Scientist: The target is bacterial 3-dehydroquinate dehydratase: MRQSNHEGHLVDWLHEAQAEGAKAVLLNAAAYTHTSVALLDAIKAIRTPVIEVHLSDPTTREPFRHHSYIGLAAAKTVQGMGAQSYLVALEAVTEL

The starting minibinder is: MTPEQRRVIELFAEGMVRIVRAAGGRPSETPALIIALDPDDPDAEFHRALMRRLAEALEEAAQ

Here is the predicted structure of the unmutated complex.
């Protein structure tokens, strides 16, 4: 498990998850969800499925949050359930 | 944090421990968790508590 406010760390860790053979990645990219082509490209480059996780529903917030780069390549998006989004996402891993 | 958030943290940590134990510690059958941390994010307290509790639970399970 990994945590950082640096976009480059998140990119590197996606590649490391594949290198370690992880079954899936649960990714909460916070604001980078809406800005990061670098994360999108990393998700597309790896074979490991990525599950995008948000506590809130970004479509109920500012218009610039309505677009998700992560969602373009993620195998699944789980959002808008508050903390329960993490439990639903973890269950989704067992279904891959 | 709310009591619901704390309960979810415990359930998530328990679920991850079960997956790791079933995998025999093999990374190929376990998920990775990656979180962007923003100190100004209203969810920052929840995410720190989640990461801390998960680390504790996985360490305990490894003993």
């Amino acid at each position: 498990m990994r945590q950082s406010n640096h976009e480059g760390h998140l990119v590197d860790w996606l590649h490391e998850a594949q290198a370690e053979g992880a079954k899936a990645v649960l990714l909460n990219a916070a604001a980078y969800t809406h800005t990061s082509v670098a994360l999108l490209d990393a998700i597309k480059a790896i074979r490991t499925p990525v599950i995008e996780v948000h506590l809130s529903d970004p479509t109920t917030r500012e218009p610039f949050r309505h677009h998700s780069y992560i969602g373009l390549a993620a195998a699944k998006t789980v959002q808008g359930m508050g903390a329960q989004s993490y439990l639903v996402a973890l269950e989704a891993v067992t279904e891959l | 944090m709310t009591p619901e958030q704390r309960r979810v943290i415990e359930l998530f940590a328990e679920g991850m421990v079960r997956i790791v134990r079933a995998a025999g510690g093999r990374p190929s059958e376990t998920p990775a968790l990656i979180i962007a941390l923003d100190p100004d994010d209203p969810d920052a307290e929840f995410h720190r508590a989640l990461m801390r509790r998960l680390a504790e639970a996985l360490e305990e399970a490894a003993q």

Where do they meet?

Colleague: Binder residues 32 to 36 form a strand that pairs with the target's backbone along R2 to S4 and A24 to N28. Two binder helices cover nearby target residues, including Y86, L87 and L90. All structures and outcomes here are computed predictions, not measurements.

Scientist: Binder Q5, in the first helix, only grazes target A83. Is Q5K a predicted gain, loss or neutral for binding?

Colleague: A large loss. The mutant has no reliable placement on the target, which so slight an original contact doesn't explain.

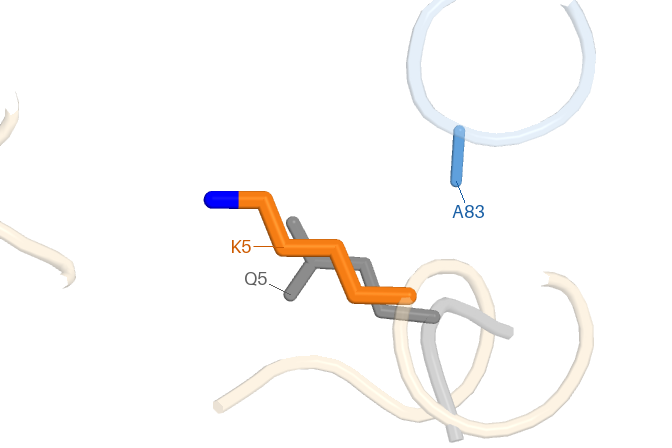
Q5K overlaid on the parent's pose near target A83, with the old side chain gray, the new orange and target residues blue. Only one of the repeated predictions is pictured each time, with dashes for its possible hydrogen bonds; the text follows the consensus of the predictions, so the two can differ.

Scientist: Binder A32 makes backbone hydrogen bonds with target A24 and L26, while loop residue L37 bonds to target S4 and touches Q3. Is A32I with L37Y expected to increase affinity?

Colleague: No, a decrease is expected. I32 now meets target Q3, N28 and Y86, and Y37 reaches target E20 and A22. These new partners suggest the strand has been repositioned, though neither mutation can be blamed alone.

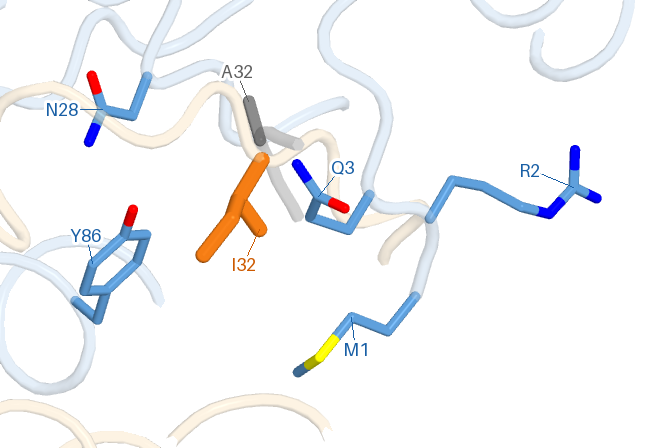
A32I near target Q3, N28 and Y86, with the parent overlaid on the new pose.

Scientist: Binder loop residue T30 pairs with the backbone of target K23, and H47, in the second helix, hydrogen-bonds to target N28 and Y86. Does T30N with H47R weaken the interaction?

Colleague: Yes, the predicted weakening is severe, with no dependable bound arrangement. Arginine may be too long for histidine's place, but the two mutations' effects can't be separated.

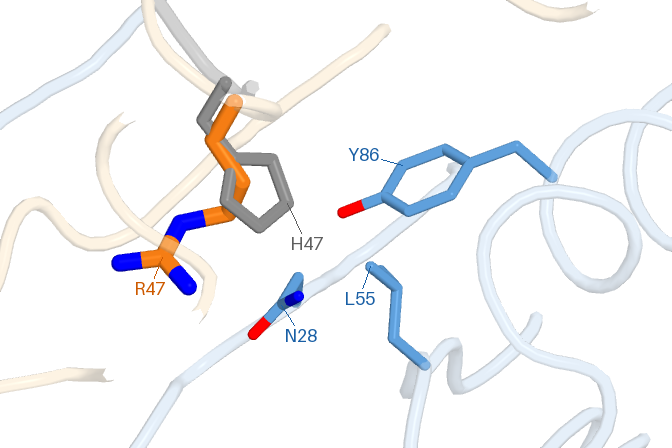
H47R beside target N28, L55 and Y86.

Scientist: How would binding shift if the binder took on A32E, where alanine pairs with target A24 and L26?

Colleague: It would probably strengthen, and this becomes the parent sequence. E32 keeps the pairing and adds a hydrogen bond to the backbone of target M1, which may outweigh repulsion from nearby target E20.

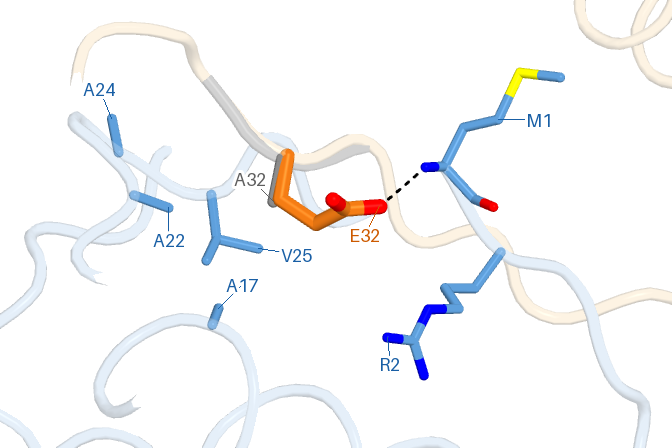
A32E among target M1, R2, A17 and A24.

Scientist: Binder A36 bonds to the backbone of target N28 and touches A29. How would you label A36G: gain, loss or neutral?

Colleague: Neutral, by prediction, so alanine stays. Glycine loses the A29 contact but retains the backbone bond, which may matter more.

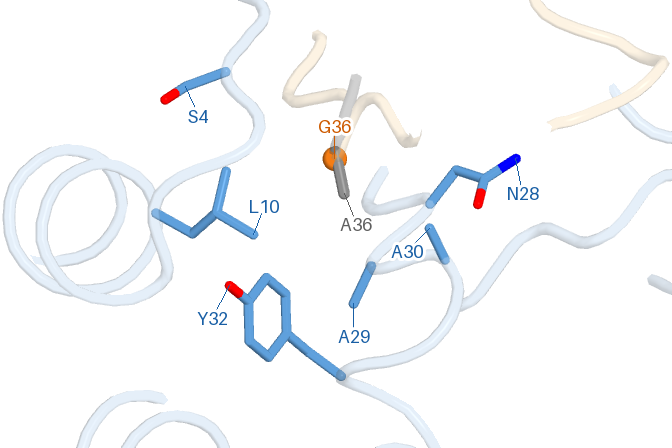
A36G near target N28, A29 and Y32.

Scientist: Binder loop residue S28 rests against target G21. Should we expect S28R to raise affinity?

Colleague: No real change is expected, and serine stays. Arginine keeps that contact and bonds to G21 through its backbone, but its charge seems to find no partner.

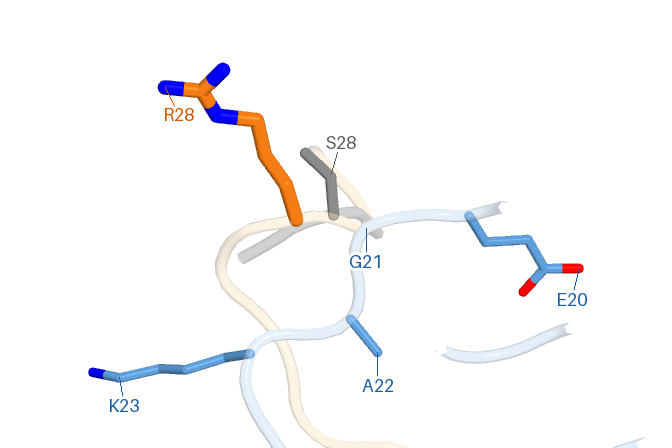
S28R beside target E20, G21 and K23.

Scientist: In the binder's second helix, D43 touches target L55, and L50 touches target Y86. Does D43S with L50W weaken the interaction?

Colleague: Yes, sharply in the prediction, which finds no convincing complex. Tryptophan may be too bulky beside Y86, although this pair alone can't establish that.

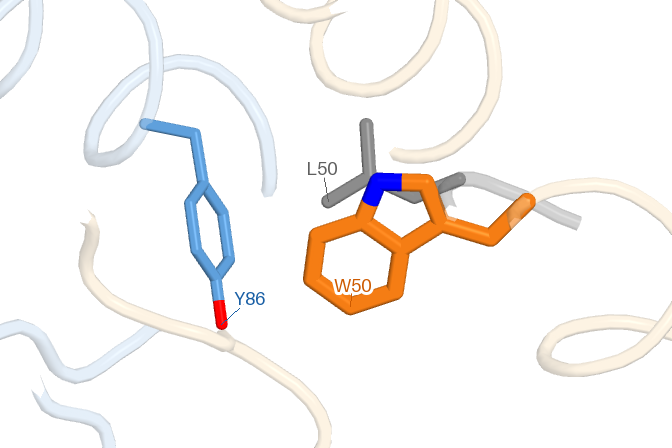
L50W overlaid on the parent's pose beside target Y86.

Scientist: Binder F12, in the first helix, nestles among target L26, Y86, L87 and L90. How would binding shift with F12T?

Colleague: It would likely weaken. Threonine loses L26 and only skims the others, and binder V8 loses target L87. A small polar side chain probably leaves this hydrophobic patch underfilled.

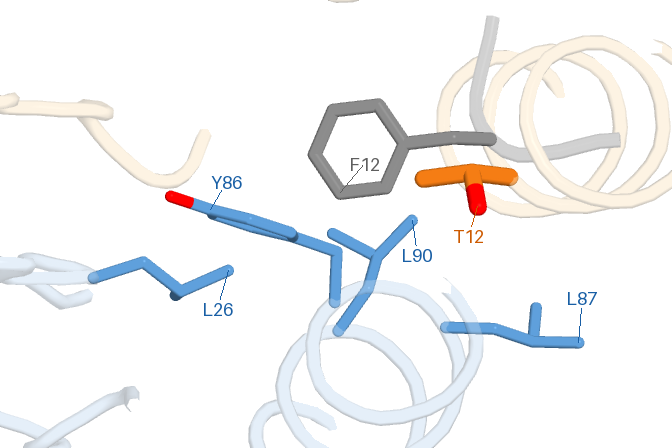
F12T among target L26, Y86, L87 and L90.

Scientist: Binder L37 lies against target Q3 and pairs with S4. Is L37F a gain, a loss or neutral?

Colleague: It is predicted neutral and isn't kept. Phenylalanine still touches Q3, and a backbone bond to target N5 replaces the one to S4, apparently an even trade.

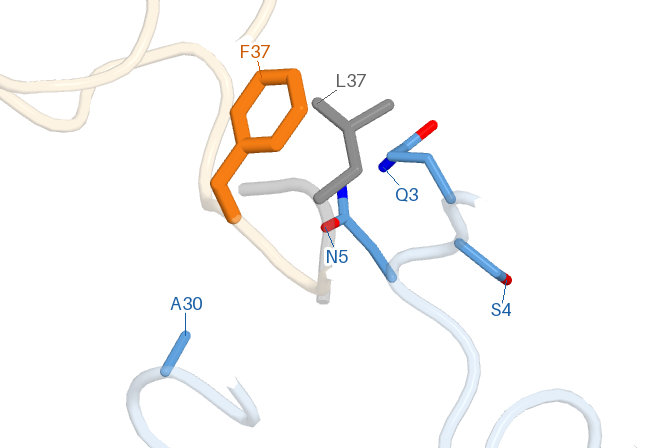
L37F near target Q3, S4 and N5.

Scientist: Binder T30 meets target K23 backbone to backbone. Is T30V expected to increase affinity?

Colleague: Yes, an increase is expected, and it joins A32E in the parent sequence. Valine swaps a hydroxyl for a methyl and keeps the same bond, so the contacts don't explain the gain.

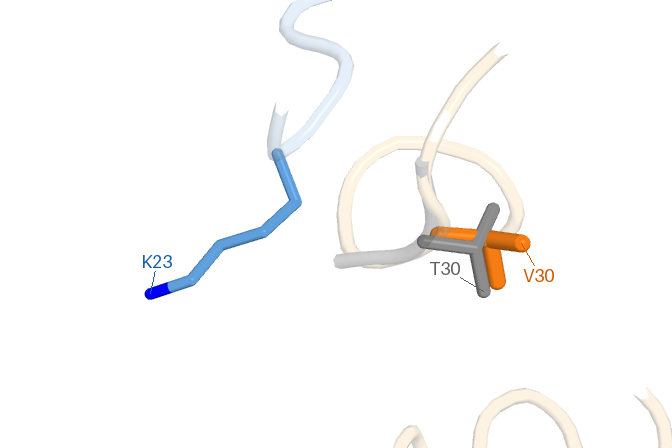
T30V beside target K23.

Scientist: Binder loop residue D38 has no lasting target contact, and D43 touches target L55. Does D38E with D43S weaken the interaction?

Colleague: No, the modelled interaction tightens, and both enter the parent sequence. E38 brushes target N5, S43 only grazes L55, and binder A36 gains contact with target L10. Removing a charge beside leucine may help, though credit can't yet be assigned. Finding D43S here also casts suspicion on L50W in the earlier pair.

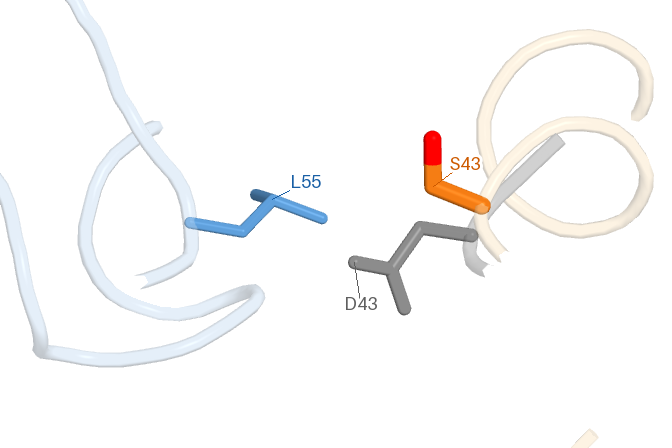
D43S beside target L55.

Scientist: Binder V8, in the first helix, sits against target A83, Q84 and L87. What would V8I do to binding?

Colleague: It would probably not shift, so valine stays. Isoleucine touches the same residues, and its extra carbon seems to add little.

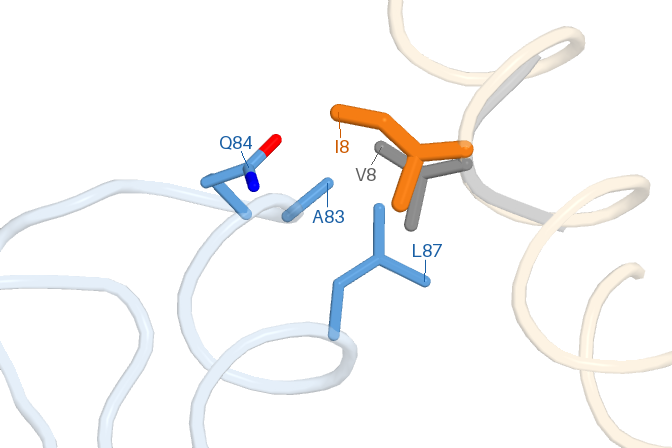
V8I among target A83, Q84 and L87.

Scientist: In the current parent sequence, S28 has a backbone bond to target G21. Would you call S28Y a gain, a loss or neutral?

Colleague: A large predicted loss, with no trustworthy bound position. Arginine is tolerated here, so size alone is an unlikely cause. Perhaps the loop can't accommodate a rigid ring.

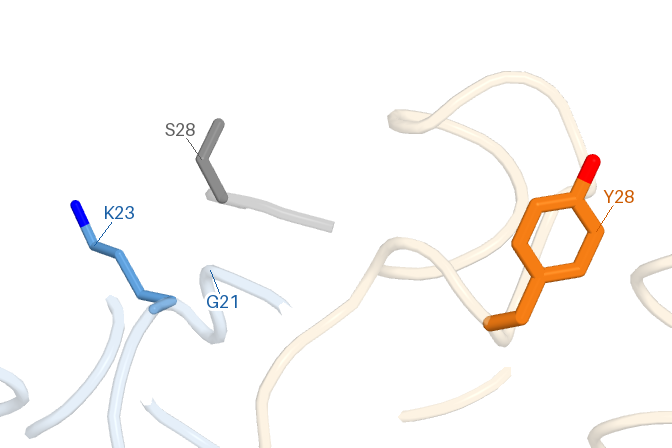
S28Y overlaid on the parent's pose near target G21 and K23.

Scientist: Binder strand residue L33 contacts target M1, L26 and Y86 and pairs with R2. Is L33M expected to improve affinity?

Colleague: No, little change is expected, and leucine stays. Methionine preserves all those contacts, probably because it is similarly sized and also hydrophobic.

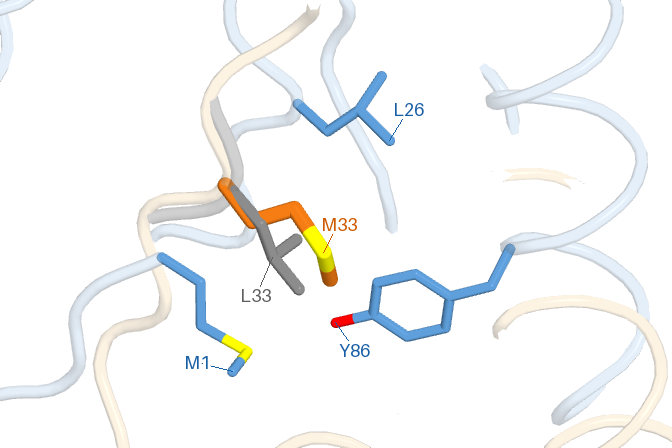
L33M among target M1, L26 and Y86.

Scientist: Binder E38 lightly touches target N5. Does reverting it with E38D weaken the interaction?

Colleague: No, predicted binding is essentially unaffected, and the parent sequence keeps E38. Aspartate gives up that faint contact at no evident cost, which points to D43S as the main source of the pair's gain.

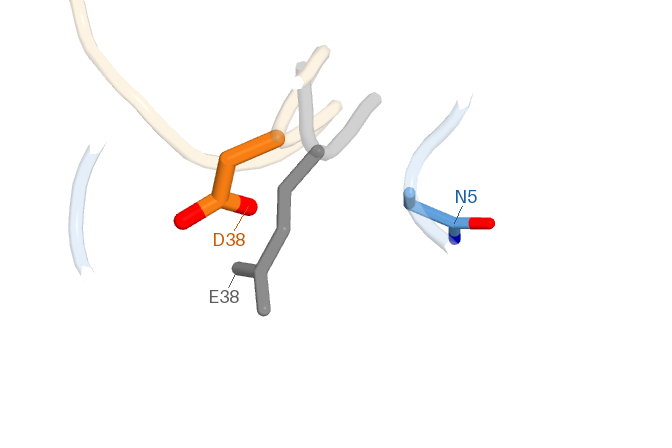
E38D near target N5.

Scientist: How would binding shift if binder F12, lying against target L26, Y86, L87 and L90, took on F12N?

Colleague: It would likely weaken. Asparagine touches target A83 and hydrogen-bonds to its backbone, but the ring's contacts vanish, and binder V8 and L11 both lose target L87. As with threonine, a small polar group seems a poor substitute for hydrophobic bulk.

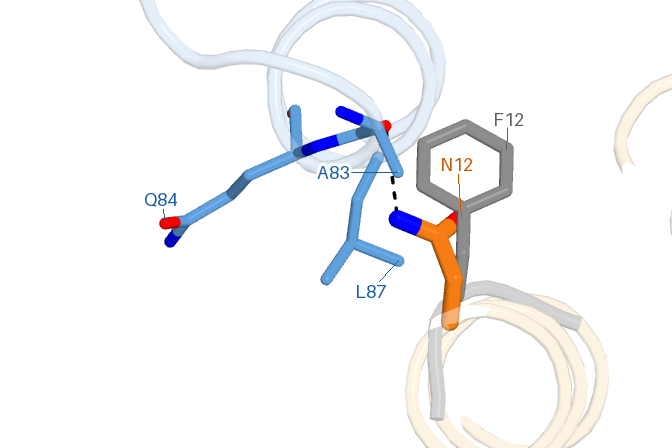
F12N near target A83, Q84 and L87, with the parent overlaid on the new pose.

Scientist: Which design comes out best?

Colleague: The one carrying T30V, A32E, D38E and D43S, with a confidently modelled interface and far better predicted binding than the start: MTPEQRRVIELFAEGMVRIVRAAGGRPSEVPELIIALEPDDPSAEFHRALMRRLAEALEEAAQ

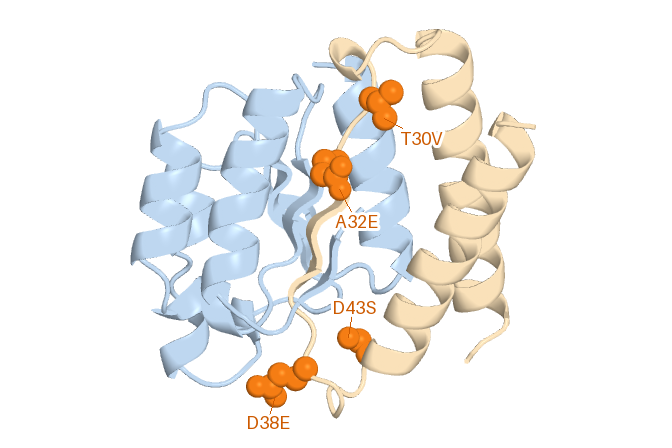
The final complex, with the target pale blue, the binder pale orange and the mutated side chains as orange spheres.

Scientist: So what does this target want from a binder?

Colleague: The predictions favor a strand paired with the target's backbone on both sides, with hydrophobic side chains at binder 33 and 34, the latter against target W13, L14, V25 and L27. They favor a large hydrophobic residue like F12 against target L26, Y86, L87 and L90, flanked by binder V8, L11 and M16. In the second helix, F46, H47 and L50 surround target Y86, with H47 hydrogen-bonding to it and to target N28.

They also prefer valine at binder 30, glutamate at 32 and probably serine at 43, while modest swaps at 8, 33, 36, 37 and 38 matter little. They disfavor small polar residues at 12, lysine at 5 and tyrosine at 28, along with A32I plus L37Y, T30N plus H47R, and probably tryptophan at 50.